A histidine, the only one in the sequence, sits on a strand of this PRC-barrel domain-containing protein from Halobaculum gomorrense. It belongs to a site made of short strands and loops, with several glutamates nearby, and the binder set against that site was a nanobody of 112 residues.

Target sequence: MVRNFRAEDEGKRVMTADGDEIGTIEQTAGSTAHVKPAMNLSQSVRRRLGWAEEGEETYELRTSKVDDIGADEIRLKQNL

Starting nanobody: EVQLVESGGGLVQAGGSLRLSCVASGITIKNKVLAWYRQPPGNERDWVATITRGETDYADSVKGRFTVSRDNAKNTLYLQMNSLEPEDTATYYCWDLKRNIWGQGTLVTVSS

This is the structural model for those sequences.
């Protein structure tokens, strides 16, 4: 189980298990982060993350979706 | 203009309870990601609790003692603090994750 997000994680790239960048961490609060999404993010990935809805006010990422928090990137679990 | 205003702080004896309120204006808090932080005297701000659309999350130091909740009808975020310890003494702030907006804080002092 990964640790909670910290301020040091701000700016890290968020990567799918397949190596695709989906965005970067902007703000963190415990097990939840707000993500700035990548410009060319696929609709299927947006849907799986709960980011597909027009008018959503946050692009949130929870540690429950995260496989690993590295020095430069955060890798998501498989099945996204 | 979006504002968050905390209240409910005060002096309480160890073992006691307080409920803090954070009233929002300029946004509706329903489904927003909101958090409580605290700043002990002379120290940095520490994360306390987060509420999301359907989940809550707590720092290890407050688990089982503090409960975050919201009342959408009153547009208010709450922090129920039980079994207070002197180490809980701090100014408590509410915070909007996406907008990066802080309230002014409310002071909680826990005496032994």
């Amino acid at each position: 189980m990964v640790r909670n997000f910290r301020a040091e994680d701000e700016g890290k790239r968020v990567m799918t298990a397949d190596g695709d960048e989906i965005g970067t961490i902007e703000q963190t609060a415990g097990s939840t982060a707000h993500v700035k999404p990548a410009m060319n993010l696929s609709q299927s990935v947006r849907r799986r993350l709960g980011w597909a809805e027009e008018g959503e006010e946050t692009y949130e990422l929870r540690t429950s979706k995260v496989d690993d928090i590295g020095a430069d990137e955060i890798r998501l679990k498989q099945n996204l | 203009e979006v504002q968050l205003v905390e209240s409910g702080g005060g002096l309480v004896q160890a073992g006691g309870s307080l409920r803090l309120s954070c009233v929002a204006s300029g946004i509706t808090i329903k489904n927003k990601v909101l958090a409580w932080y605290r700043q002990p005297p002379g120290n940095e701000r520490d994360w306390v609790a987060t509420i999301t659309r359907g989940e809550t999350d707590y720092a290890d130091s407050v688990k089982g003692r503090f409960t975050v909740s919201r009342d959408n009808a009153k547009n208010t975020l709450y922090l129920q603090m039980n079994s207070l310890e002197p180490e809980d003494t701090a100014t408590y702030y509410c915070w909007d994750l996406k907008r990066n907006i802080w309230g002014q804080g409310t002071l909680v002092t826990v005496s032994s």

Every structure and effect described here came from computational prediction, and none was measured. Residues are numbered sequentially along each chain, without an antibody numbering scheme. Each design was made from the best one so far, which I call the parent.

In the starting model, the binder's framework and CDR2 met the target's T28 to T32 turn. Binder Y37 and T50 hydrogen-bonded to the backbone of target T28 and A29, respectively, while binder W47 lay against A29 and G30. Binder D57 bonded to target S31, and binder E55 paired with target R62. CDR3 covered the target's Q27 and the histidine, H34.

## Design 1: K98→V

With K98→V in CDR3, predicted affinity was higher than the parent's. The lysine had lain along target H34, E57 and T58, with hydrogen bonds to Q27 through its own backbone and to the backbone of E57. Valine gave up those bonds and settled against H34, E56 and E57, while binder L97 gained contact with target A29. Despite the nearby acids, the lysine had formed no salt bridge, so I infer that a compact nonpolar group suited this spot better than a long, charged one. V98 was carried forward.

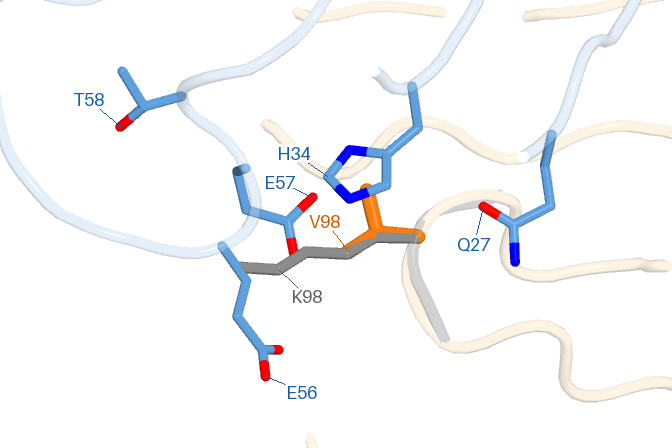
K98→V beside target Q27, H34, E56, E57 and T58, with the old side chain gray, the new one orange and the target's residues blue. In every panel, a dashed line is a polar contact in that particular model; the text follows the consensus of the predictions, so the two can differ.

## Design 2: D57→T and W95→H

In silico, D57→T in CDR2 with W95→H in CDR3 looked like a large downgrade, and the binder could no longer be placed reliably. The aspartate had hydrogen-bonded to both the side chain and backbone of target S31, and the tryptophan had covered target Q27, T28 and A29. Threonine lacks the carboxylate, and histidine offers a smaller, more polar ring. Either could have been responsible, and neither was kept.

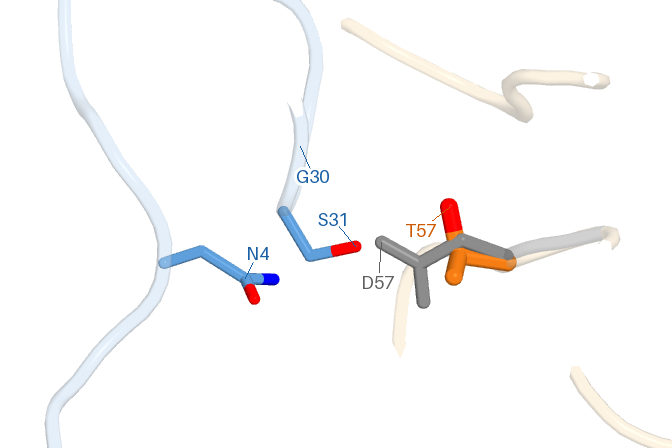
D57→T laid onto the earlier design's pose, near target N4, G30 and S31.

## Design 3: K32→R

My read on K32→R in CDR1 was a probable loss in predicted affinity. The lysine had rested against target E57, whereas the arginine found no consistent partner. Both are positively charged, so charge alone was evidently not enough to engage the acidic loop in this parent. The lysine stayed.

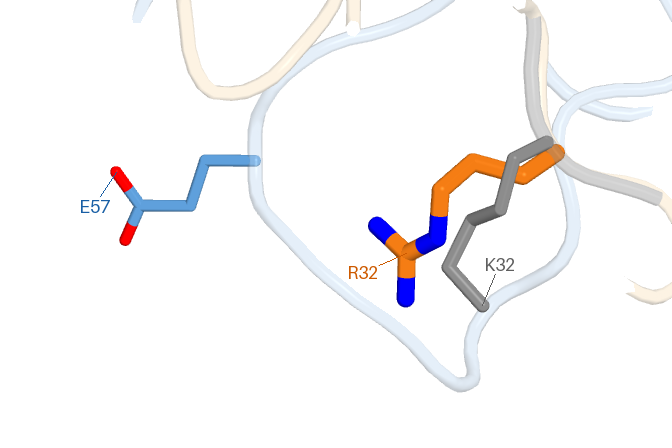
K32→R beside target E57.

## Design 4: W95→Y and L97→I

For W95→Y with L97→I, both in CDR3, the computed verdict on binding was favorable. Tyrosine only grazed target Q27 and T28, where tryptophan had covered both along with A29. Isoleucine kept the leucine's contacts with target Q27, T28 and H34, exchanged A29 for A33, and made a backbone hydrogen bond to Q27.

A β-branched residue favors an extended backbone, which may have helped it lie against the target strand, and the smaller ring at 95 may have made room. The two were not tested apart, so the credit belongs to the pair. Both entered the parent.

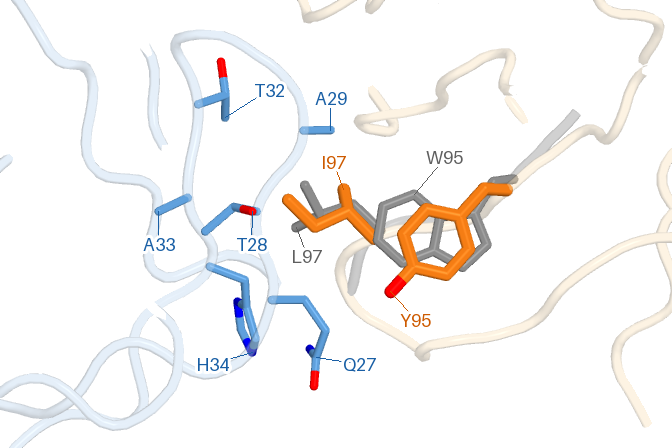
L97→I and W95→Y with target Q27, T28, A29, T32, A33 and H34.

## Design 5: T52→Y and N100→Q

After T52→Y in CDR2 and N100→Q in CDR3, predicted affinity was greatly diminished. The threonine had touched and hydrogen-bonded to target R62, and the asparagine had leaned on target Q27. Both replacements were larger and could have crowded the interface, but the model gave no trustworthy arrangement in which to check that. The pair was dropped.

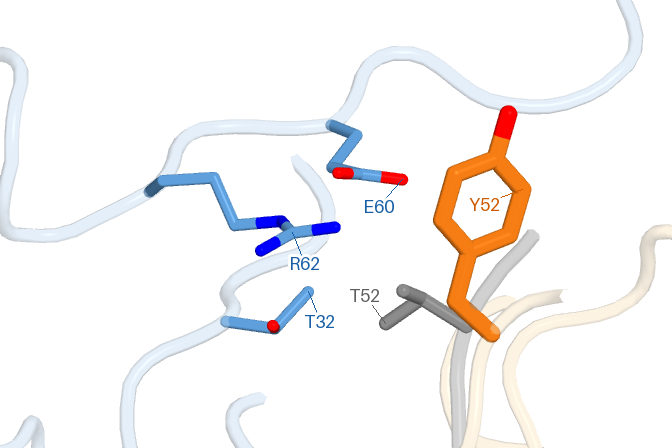
T52→Y laid onto the earlier design's pose, near target T32, E60 and R62.

## Design 6: V33→P

With V33→P in CDR1, affinity was expected to hold about steady. Valine had only brushed target T32 and E60, and proline was just as lightly engaged with target E57. Elsewhere, binder V98 gained a backbone hydrogen bond to target Q27, while binder I97 lost its packing against T28, A33 and H34. Those shifts may have offset each other. The parent kept its valine.

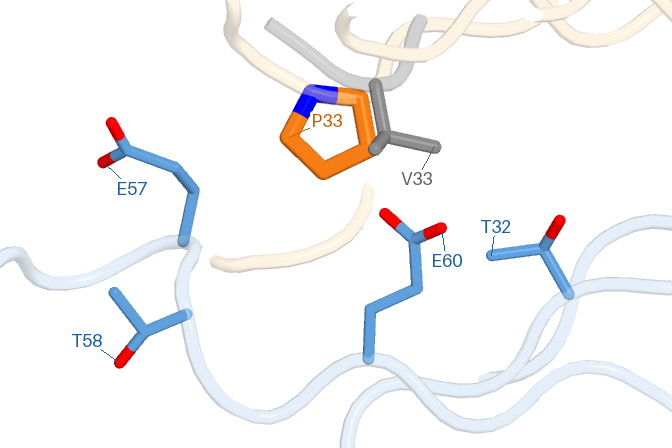
V33→P among target T32, E57, T58 and E60.

## Design 7: V33→H

The V33→H design had far lower predicted affinity than the parent, and no dependable binding mode emerged. Losing the valine's slight contacts with target T32 and E60 hardly explains that, since proline had been tolerated. More likely, a larger, polar ring did not fit where the two compact, nonpolar residues had. It was discarded.

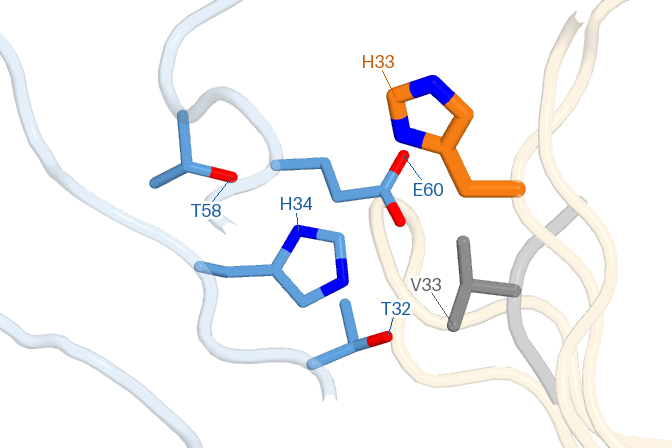
V33→H with target T32, H34, T58 and E60.

## Design 8: D57→N and R99→Y

When modelled, D57→N in CDR2 with R99→Y in CDR3 looked like a severe downgrade, leaving the binder's position uncertain. The aspartate had held target S31, and the arginine had formed a salt bridge with target E57. Asparagine keeps the aspartate's shape without its charge, and tyrosine cannot form a salt bridge. Both designs that altered binder D57 fared badly, but each carried a second replacement, so its importance remained an inference. The parent was unchanged.

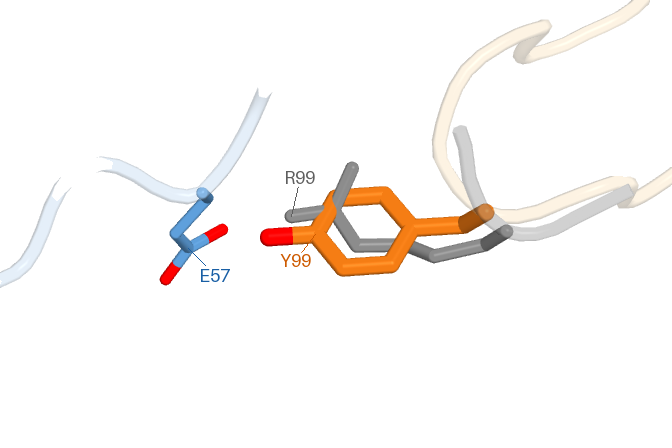
R99→Y laid onto the earlier design's pose, beside target E57.

## Design 9: V33→G and Y95→L

I read V33→G with Y95→L as a probable large loss in computed affinity, with no credible complex to inspect. The valine had made only glancing contact with target T32 and E60, as had the tyrosine with Q27 and T28, so the contacts do not account for it. Glycine could have loosened CDR1, or the aromatic ring could have been supporting CDR3. Neither replacement went forward.

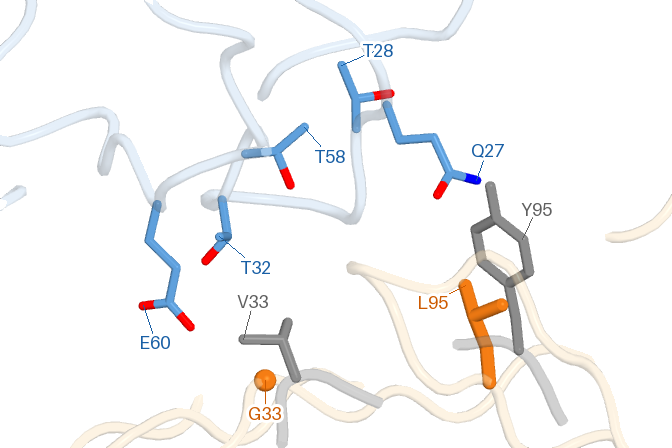
V33→G and Y95→L with target Q27, T28, T32, T58 and E60.

## Design 10: V98→N

On V98→N, the predicted binding verdict was strongly unfavorable. Valine had sat against target H34 and E57. Asparagine hydrogen-bonded to H34 and lay against it and T58, while binder V33 gained contact with target E60. The new bond may not have repaid the cost of stripping water from an amide, which would fit valine's earlier advantage over lysine. Valine was retained.

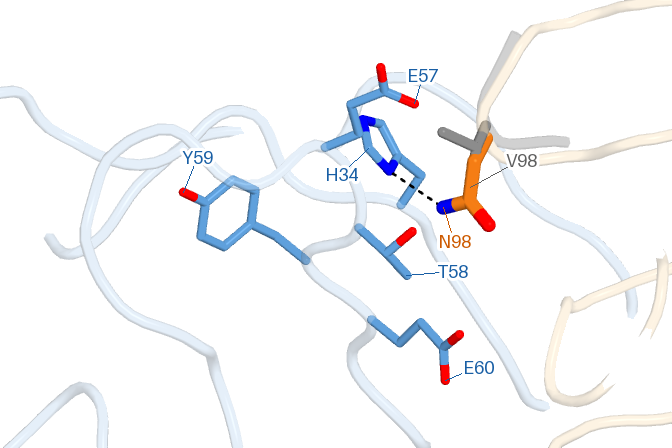
V98→N with target H34, E57, T58, Y59 and E60.

## Design 11: V98→P

Under V98→P, modelled affinity was sharply diminished, and the binder found no convincing position. Proline is small and nonpolar, like the valine that had met target H34 and E57, but it restricts the backbone and removes an amide hydrogen. I suspect CDR3 could no longer take the shape needed here. It was set aside.

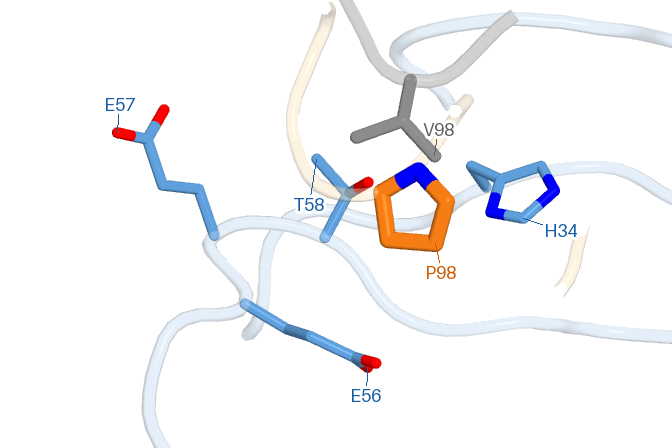
V98→P near target H34, E56, E57 and T58.

## Design 12: K32→R

With K32→R made in the parent that now carried Y95 and I97, affinity was predicted to rise. The lysine had scarcely reached target E57, whereas arginine formed a salt bridge with E56. Binder V33 gained packing against target E60, and binder T52 against T32. T52 lost its hydrogen bond to target R62, and binder R99 exchanged target E57 for E56.

The same replacement had been unfavorable in design 3. The parents differed only at 95 and 97, so those CDR3 changes presumably altered the seating enough for the arginine to find a partner. R32 was carried forward.

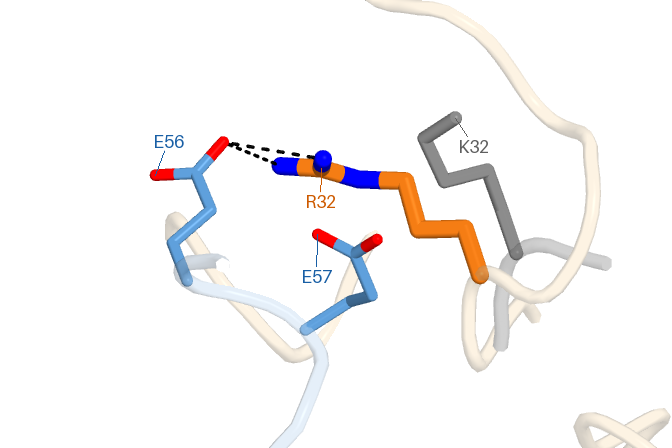
K32→R with target E56 and E57.

## Design 13: E55→W and I97→Q

Combining E55→W in CDR2 with I97→Q in CDR3 gave much lower predicted affinity and no reliable docking. The glutamate had formed a salt bridge with target R62, which tryptophan cannot do. The isoleucine had fitted against target Q27, T28, A33 and H34, where glutamine would put a flexible polar group. Either change could have sufficed, and both were dropped.

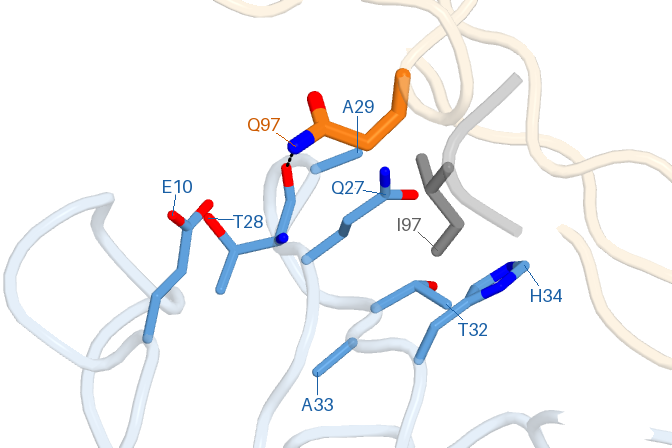
I97→Q with target E10, Q27, T28, A29, T32, A33 and H34.

## Design 14: R99→G

In the calculation, R99→G looked like a downgrade. The arginine's salt bridge to target E56 vanished, and glycine made no lasting contact. Binder R32 and V98 also lost hold of E56, although binder T52 recovered its hydrogen bond to target R62. R99 therefore seemed to help hold the acidic loop for its neighbors, though glycine's flexibility may have contributed too. The arginine stayed.

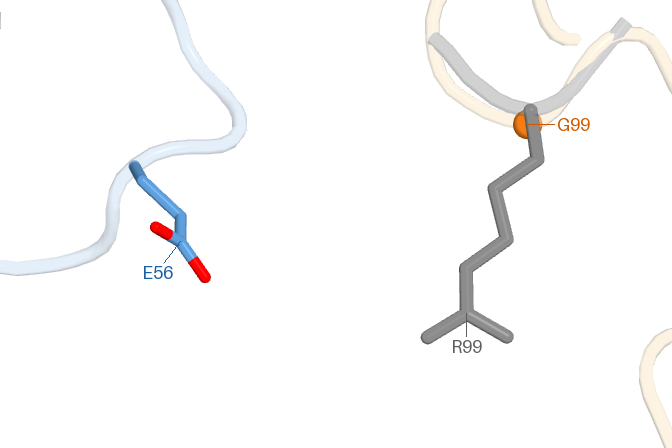
R99→G beside target E56.

## Design 15: V98→N

My reading of V98→N, now alongside R32, was again a probable large loss in predicted affinity. Valine had touched target H34, E56 and E57. Asparagine lay against H34 and T58, hydrogen-bonding to H34 and the backbone of E57, but binder R32 and R99 both lost their salt bridges to E56. That may have added to the cost, though asparagine had fared badly before those bridges existed. Valine was kept.

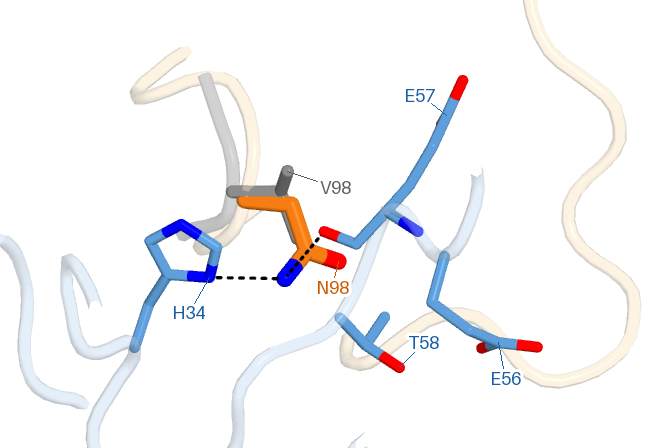
V98→N with target H34, E56, E57 and T58.

## Design 16: A35→M and R99→K

For A35→M in CDR1 with R99→K in CDR3, the modelled verdict was very unfavorable, and the complex was poorly defined. The alanine had just skimmed target A29, possibly with little room for methionine. Lysine preserved the charge that had paired with target E56, but lacked arginine's reach and broad hydrogen-bonding head. The effects could not be separated, and neither replacement was adopted.

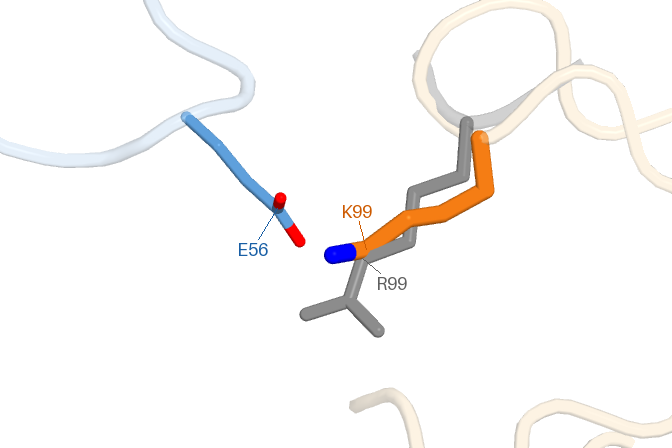
R99→K laid onto the earlier design's pose, beside target E56.

## Design 17: I97→F

With I97→F alone, computed affinity was heavily diminished, and the model could not settle the binder on the target. Isoleucine had nestled among target Q27, T28, A33 and H34, with its backbone bonded to Q27. Phenylalanine is also hydrophobic, so the likely difficulty was the size and rigidity of its ring. Isoleucine remained.

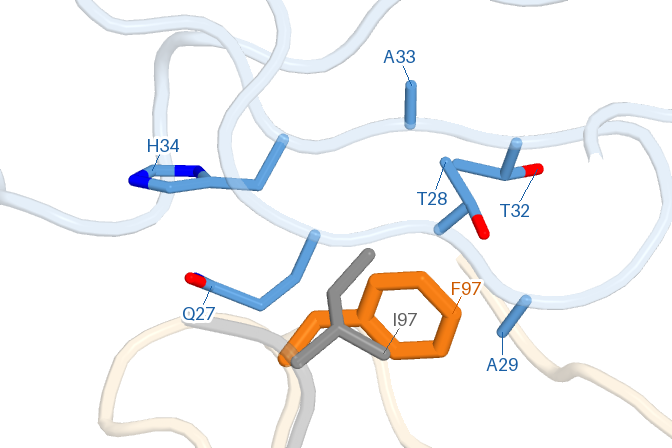
I97→F laid onto the earlier design's pose, among target Q27, T28, A29, T32, A33 and H34.

## Design 18: R53→L

With R53→L in CDR2, affinity was expected to fall steeply. The arginine had formed a salt bridge with target E53, while leucine engaged nothing consistently. Binder T52 regained its hydrogen bond to target R62, without rescuing the design. As a single replacement, this pointed to the charge pair as a substantial contributor. It was not kept.

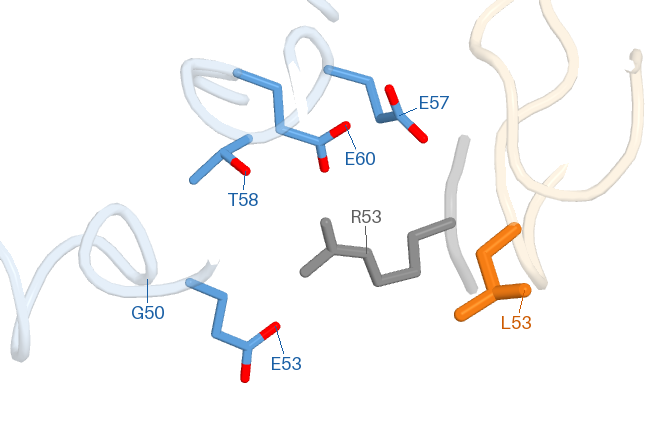
R53→L with target G50, E53, E57, T58 and E60.

## What the predictions favored

The best nanobody was design 12, carrying K32→R, W95→Y, L97→I and K98→V. Its modelled interface was confident, and its predicted binding was far better than the start's.

Final sequence: EVQLVESGGGLVQAGGSLRLSCVASGITIKNRVLAWYRQPPGNERDWVATITRGETDYADSVKGRFTVSRDNAKNTLYLQMNSLEPEDTATYYCYDIVRNIWGQGTLVTVSS

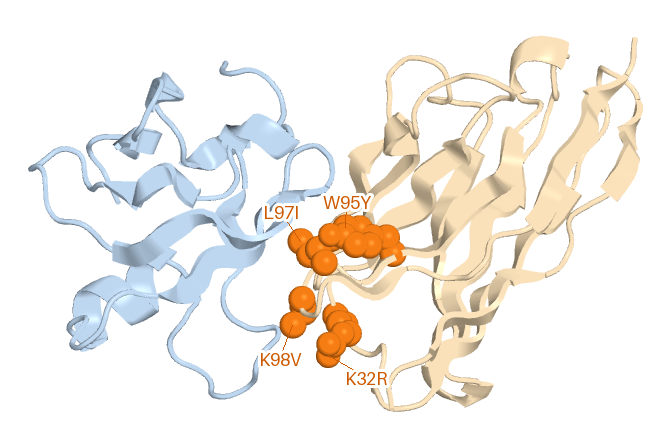
The whole final complex, with the target pale blue, the binder pale orange and the side chains that differ from the start as orange spheres.

The predictions favored compact, branched, nonpolar side chains around target H34: isoleucine at binder 97, accompanied by tyrosine at 95, and valine at 98. They disfavored phenylalanine at 97, and asparagine, proline or lysine at 98. At binder 33, valine or proline served, while histidine did not.

Against the target's acidic loop, they favored arginines, with binder R53 meeting E53, and R99 and R32 meeting E56. R32 helped only once Y95 and I97 were present, and removing the charge at 53 or 99 was predicted to weaken binding.

The rest of the modelled interface rested on binder Y37, W47 and T50 along the target's T28 to G30 stretch, which were never varied, and on binder D57 at target S31 and E55 at target R62. Those two acids, like the small residues at binder 35 and 52, were changed only in paired replacements, all strongly unfavorable. On that weaker evidence, the predictions favored keeping the acids and avoiding extra bulk at 35 and 52.